# Minibinder edits against a Zooshikellaceae head decoration protein

The target is the head decoration protein from Zooshikellaceae.

Target sequence: MIADSQHHSIAAQPIIITGNQPITTVTVTIAKGQKLKPYSVLGRDNKGQYRLSDKNANDGSEVPDCVLPYAMDTTSKETTAGVYTSICLNPAILQLGPGHTTDTVFQPLRERGILLQAPSIF

Starting binder: DPELVVKYHIFKARSQNLVFLFRYYVETGKLSPRRARYLRRQYERVQRDLEEVVAELAEAAAQ

The two are predicted to dock like this:
């Protein structure tokens, strides 16, 4: 059956990786006190630790730097995590911190090797 | 082990992409036999990678 069902109660499962470029990752330290969802956009603070990028921060972490692919809770202590440093991602799956939009994170992430591209199905 | 966790999520995301593409092509009538064979091969490859990394994660957690 080739019926069009895109407009009903079907839950969307978005495409996550939207390109074929080589993926690079590093292990970083996530600062204490973070509750992070998958695909959170992180910034590096002045201690070299990573946290959800807040556009209004002034410790360096206001600049988007990398993306965390899984959930993490560092309420009790700083913790190491793997993050993407180069990848092509669907912008619709990103979790953005205060003040950030897809437009504000696009260029800083691109400069670091993280390209935001909507899925192409053609 | 953060490296293994990231690796798992890469393969999981690629598997999700392939399921989405397969459903899309079925629903739009664009699933040719060549495209079906290609998607099936890619899906089988990703599933083997996932099985391997899940085994590695289980081994690491047992230490």
């Amino acid at each position: 059956m080739i019926a069009d069902s895109q407009h009903h109660s079907i839950a969307a499962q978005p495409i996550i990786i939207t390109g074929n470029q080589p993926i690079t990752t590093v292990t970083v330290t996530i600062a204490k006190g973070q509750k992070l969802k998958p695909y959170s956009v992180l910034g590096r603070d002045n201690k070299g630790q990573y946290r959800l990028s807040d556009k209004n921060a002034n410790d360096g972490s206001e600049v988007p730097d990398c993306v965390l692919p899984y959930a993490m809770d560092t309420t009790s202590k700083e913790t190491t995590a793997g993050v993407y440093t180069s990848i092509c991602l669907n912008p619709a799956i990103l979790q953005l911190g205060p003040g950030h939009t897809t437009d504000t994170v696009f260029q800083p992430l691109r400069e670091r090797g993280i390209l935001l591209q909507a899925p192409s199905i053609f | 082990d953060p490296e293994l966790v990231v690796k798992y999520h890469i393969f999981k995301a690629r598997s999700q992409n392939l399921v989405f593409l397969f459903r899309y092509y079925v629903e739009t009538g664009k699933l040719s036999p060549r495209r079906a064979r290609y998607l099936r091969r890619q899906y089988e490859r990703v599933q083997r990678d996932l099985e391997e990394v899940v085994a590695e994660l289980a081994e690491a957690a047992a230490q």

All structures and binding outcomes here are computed predictions, not measurements.

## Helix 1 and the following loop

Round 1 combines V6→L, I10→K and Y24→K in the binder's first helix. V6 rests on the target's T25, P69, G82 and Y84, I10 on its I23 and Y84, and Y24 on its I121. This binder is predicted to bind far more weakly than the starting design, which is retained. No reliable pose emerges. Crowding at position 6 or charges against hydrophobic surface could be responsible.

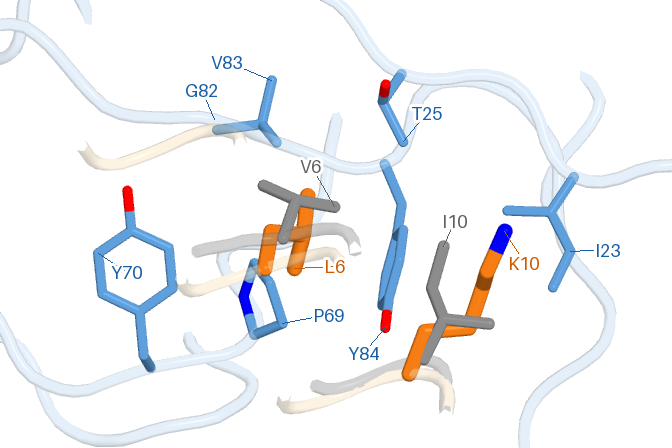
V6→L and I10→K overlaid on the earlier pose near target I23, G82 and Y84, with old side chains gray, new ones orange and target residues blue. Here and below, any dashes link polar atoms that lie close in one sampled model; the text follows the consensus of the predictions, so the two can differ.

Round 2 makes K30→R at a binder loop position without stable target contact. The modelled grip is about as firm as before, and the edit is set aside. R30 only grazes the target's F122, while binder Y25 gains contact with target I121.

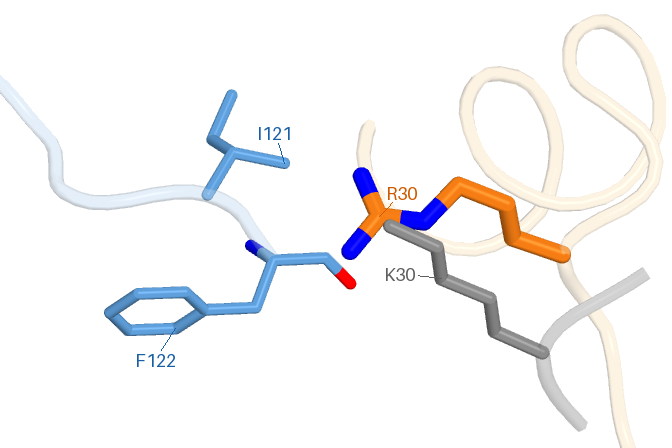
K30→R with target I121 and F122.

Round 3 tests G29→V in the same loop, where the glycine has no lasting target contact. Predicted verdict: a large loss, so G29 stays. The variant cannot be placed with confidence. Glycine allows backbone angles that valine resists, so the edit may distort the turn between the helices.

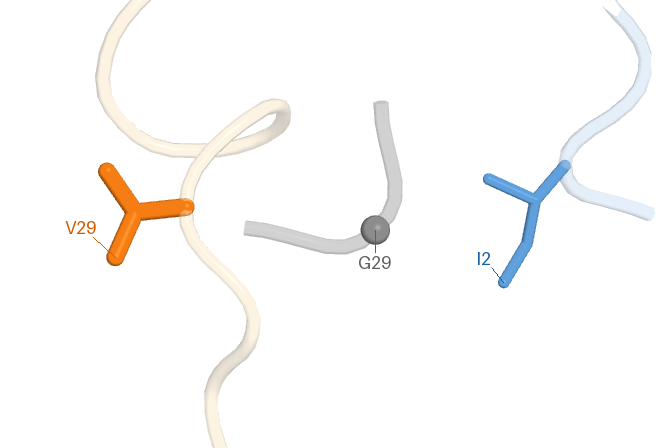
G29→V overlaid on the earlier pose, with target I2.

## The first half of helix 1

Round 4 evaluates I10→Y, replacing a binder residue that lies against the target's I23 and Y84. This binder is predicted to bind more strongly and becomes the best design so far. Y10 keeps both contacts and reaches target I17 and I87, while binder E3 gains a hydrogen bond to target T25 and packing against T25 and V26. The ring probably covers this hydrophobic patch more fully than isoleucine does.

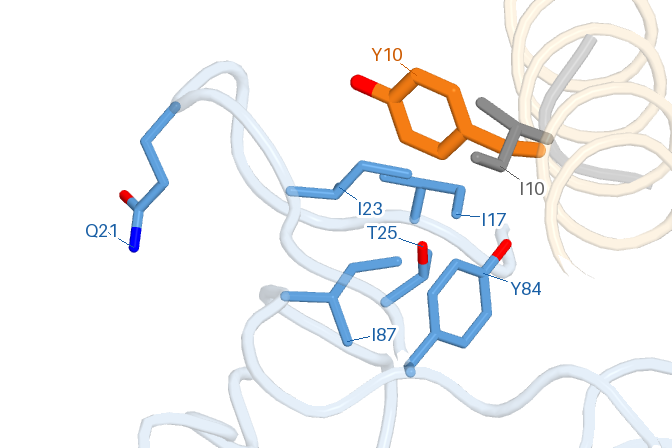
I10→Y among target I17, I23, Y84 and I87.

Round 5 makes A13→M, where the binder's alanine meets the target's I16 and I17. The edit yields a far weaker modelled grip and is dropped. Methionine reaches the same two residues. Binder N17 loses its hydrogen bond to the target's I16 backbone, and binder Y25 gains one to the F122 backbone. The longer side chain may not fit where the helix approaches so closely.

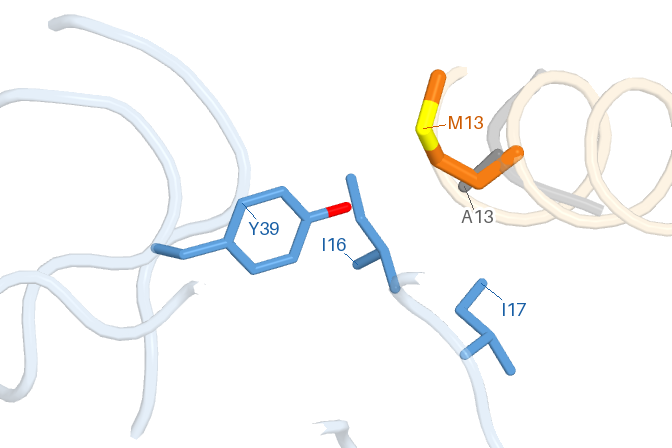
A13→M beside target I16, I17 and Y39.

Round 6 tests E3→D. The binder's glutamate hydrogen-bonds to target T25 and T27 and lies along T25 and V26. Predicted verdict: a loss, so E3 stays. Aspartate retains only the bond to T25. Since the charge is unchanged, its shorter reach along the target strand is the likely cause.

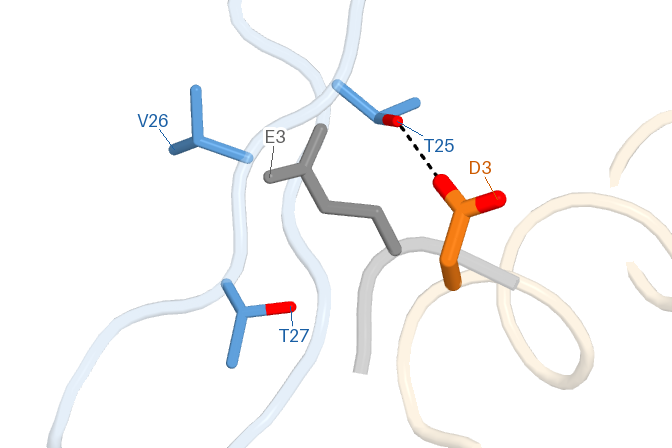
E3→D against target T25, V26 and T27.

Round 7 combines V6→L, Y10→W and Q16→L. Binder V6 touches the target's T25, P69, G82, V83 and Y84, Y10 covers its I17, I23, Y84 and I87, and Q16 has no regular partner. Predicted binding is far weaker than for the best design so far, and the set is discarded. No dependable pose is found. V6→L recurs from round 1, making bulk there a suspect, though neither round isolates it.

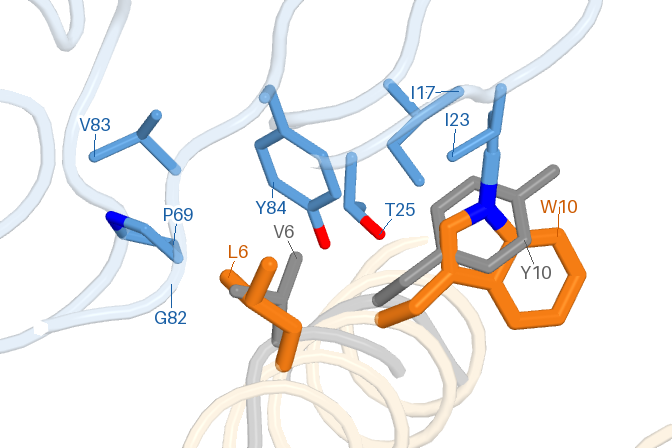
V6→L and Y10→W near target I17, I23, G82 and Y84.

## The two ends of helix 1

Round 8 makes Y24→N, removing a binder ring that now leans on the target's F122. The variant is expected to grip about as firmly, and Y24 is retained. Asparagine just brushes target I121, suggesting that the ring contributes little in this design.

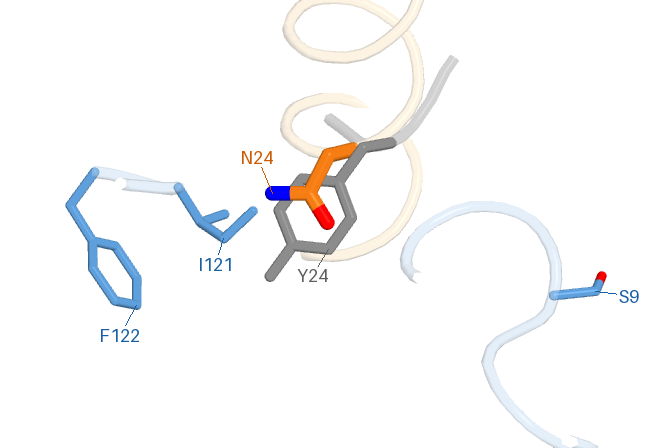
Y24→N near target I121 and F122.

Round 9 tests P2→S, where the binder's proline sits against target T27 and A81. Predicted verdict: neutral, and P2 stays. Serine makes the same contacts. Binder E3 loses its hydrogen bond to target T27, so that bond alone seems not to explain round 6.

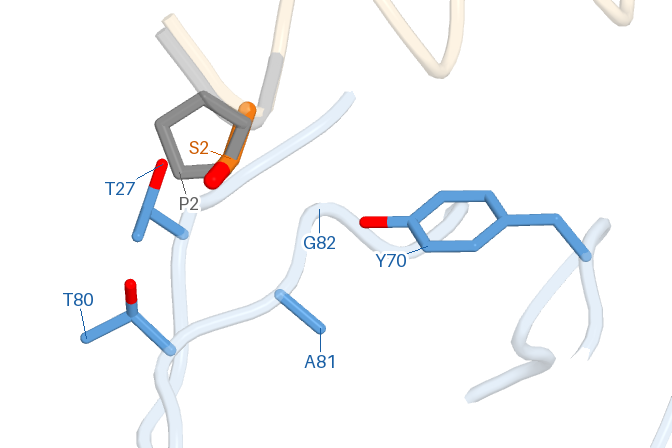
P2→S beside target T27 and A81.

Round 10 evaluates L21→F, at a binder leucine touching the target's I15 and I121. Predicted binding is stronger, making this the best design so far. F21 contacts I121, and binder Y25 now lies against target F122 and hydrogen-bonds to its backbone. The ring may seat the target's hydrophobic tail better, outweighing the lost bond between binder N17 and the target's I16 backbone.

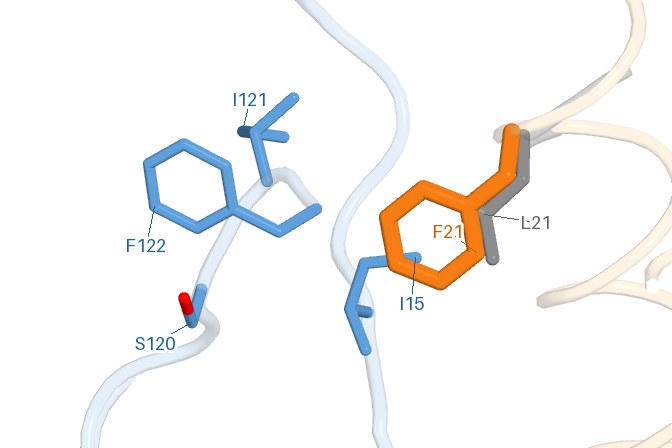
L21→F among target I15, I121 and F122.

## The face opposite the target's Y84 and I17

Round 11 combines V6→A, N17→D and K30→R. Binder V6 lies against target T25, P69 and G82 to Y84, N17 touches target I15 and hydrogen-bonds to the I17 backbone, and K30 has no stable partner. The edits yield a firmer predicted grip, and all three carry forward.

A6 contacts target G82 and Y84, and the binder backbone at positions 6 and 10 hydrogen-bonds to Y84. Binder H9 gains target P69, although E3 loses its bonds to target T27. D17 touches target I15 and I16 and bonds to the backbone of both I16 and I17, while R30 remains free. Alanine may let the helix settle closer, and aspartate suits backbone NH groups, but neither effect is isolated.

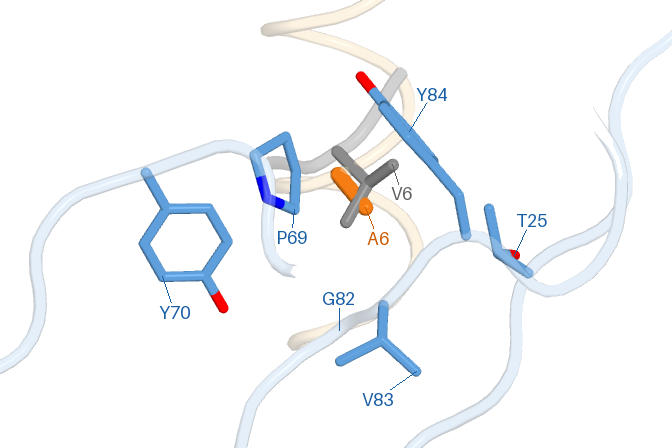
V6→A facing target P69, G82 and Y84.

Round 12 tests A6→F, where the binder's alanine fits against target G82 and Y84. Predicted verdict: a large loss, so A6 stays. The model finds no convincing pose. A ring probably cannot fit between helix and strand, consistent with both leucine-containing variants at this position.

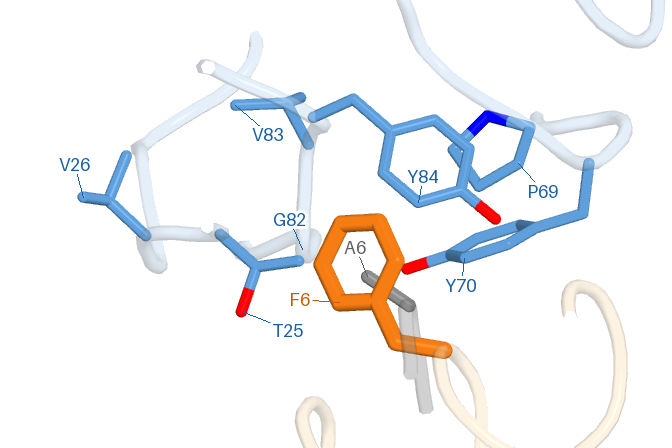
A6→F near target T25, G82 and Y84.

Round 13 combines D1→E, A6→V and R35→Y. Binder D1 has no steady partner, A6 meets target G82 and Y84, and R35, in helix 2, lies against target F122 and bonds to its backbone. This binder is predicted to bind about as strongly as the best design so far and is not adopted. Valine regains its broader contacts, but the backbone bonds to target Y84 disappear, and neither E1 nor Y35 engages the target. Valine thus appears tolerable, which cautions against crediting round 11 to alanine alone.

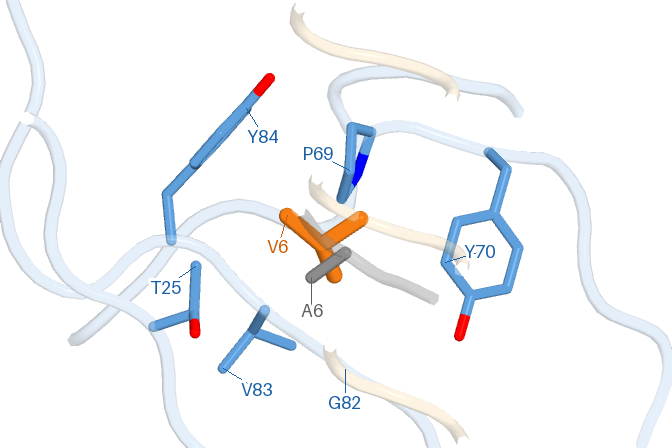
A6→V among target T25, P69, G82 and Y84.

Round 14 makes D17→R, replacing the binder aspartate that bonds to the backbone of target I16 and I17. The modelled grip is less firm, and D17 stays. Arginine still touches target I15 but trades both bonds for one to target N20. A long hydrogen-bond donor probably cannot replace a short acceptor beside this loop.

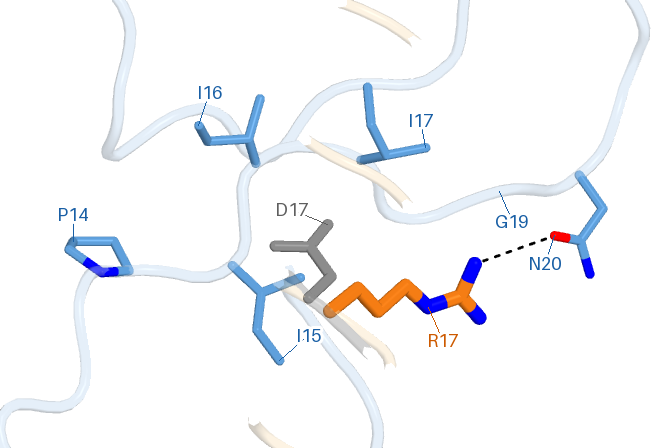
D17→R along target I15, I16, I17 and N20.

## The interface margins and helix 2

Round 15 tests V5→R, S15→A and R23→E. Of these binder residues, only V5 consistently touches the target, at Y70. Predicted verdict: neutral, and none is kept. R5 still contacts Y70, plausibly through its aliphatic stem, while A15 and E23 stay out of the interface.

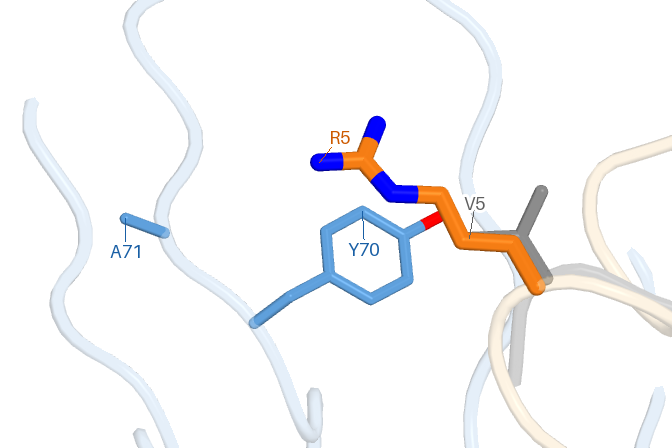
V5→R beside target Y70 and A71.

Round 16 combines K7→L, F21→L and D49→S. Binder K7 skims target T25, F21 here contacts target I15 and I121, and D49 has no lasting contact. Predicted binding is about equal to that of the best design so far, which stands. L7 reaches target I23, L21 keeps both partners, and S49 remains free. Binder A6 loses target Y84, and binder Y24 loses target I121. The new contact at position 7 may offset these losses and the removal of the ring.

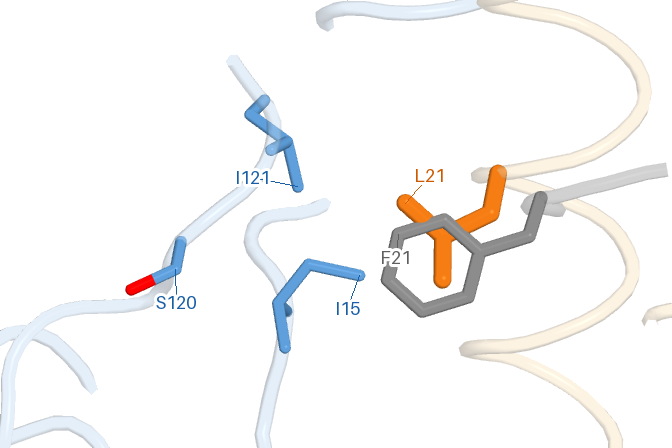
F21→L near target I15 and I121.

Round 17 makes R45→K at a helix 2 position that does not engage the target. The binder is expected to grip just as firmly, and R45 is retained. Lysine also stays clear, as suits a conservative change outside the interface. Binder F21 and L39 gain contact with target F122 without evident benefit.

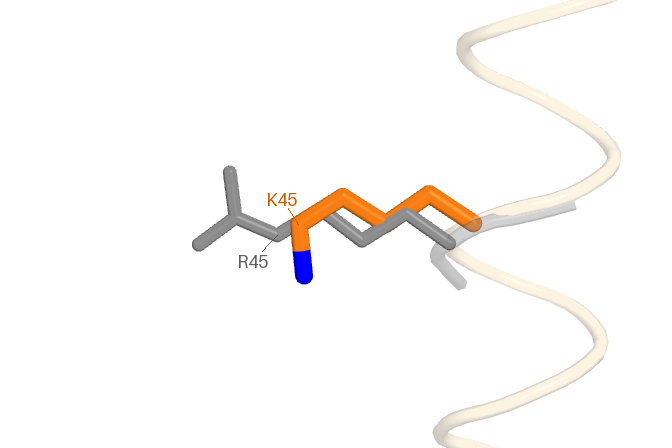
R45→K, with no target residue close enough to be drawn.

## The interface as a whole

The best design overall comes from round 11 and carries V6→A, I10→Y, N17→D, L21→F and K30→R. It is predicted to bind far more strongly than the starting design, with a confidently modelled interface.

Final binder: DPELVAKYHYFKARSQDLVFFFRYYVETGRLSPRRARYLRRQYERVQRDLEEVVAELAEAAAQ

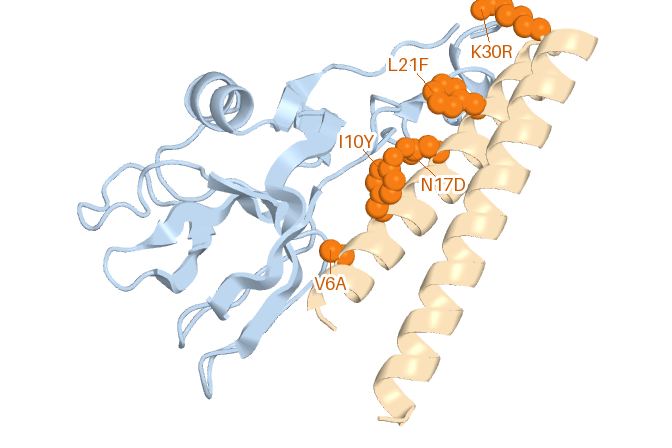
The final complex, with the target pale blue, the binder pale orange and side chains that differ from the start as orange spheres.

The predictions favor a helix with small residues where it approaches the target most closely: alanine or valine at binder position 6, facing target G82 and Y84, and alanine at 13, facing target I16 and I17. Between them, they favor tyrosine at 10 to cover the target's I17, I23, Y84 and I87.

Polar contacts appear to depend on geometry, with glutamate at binder position 3 reaching along target T25 to T27, and a short acceptor such as aspartate at 17 meeting the target's I16 and I17 backbone. A hydrophobic residue at 21, with phenylalanine favored when tested alone, meets target I15 and I121. Binder Y25 and R35 contact target F122, though their necessity is not established, and positions 2, 5, 24, 30 and 45 tolerate the conservative or isolated changes that left predicted binding level.

The predictions disfavor bulk at binder positions 6 and 13, aspartate at 3, arginine at 17, and valine in place of the loop's G29.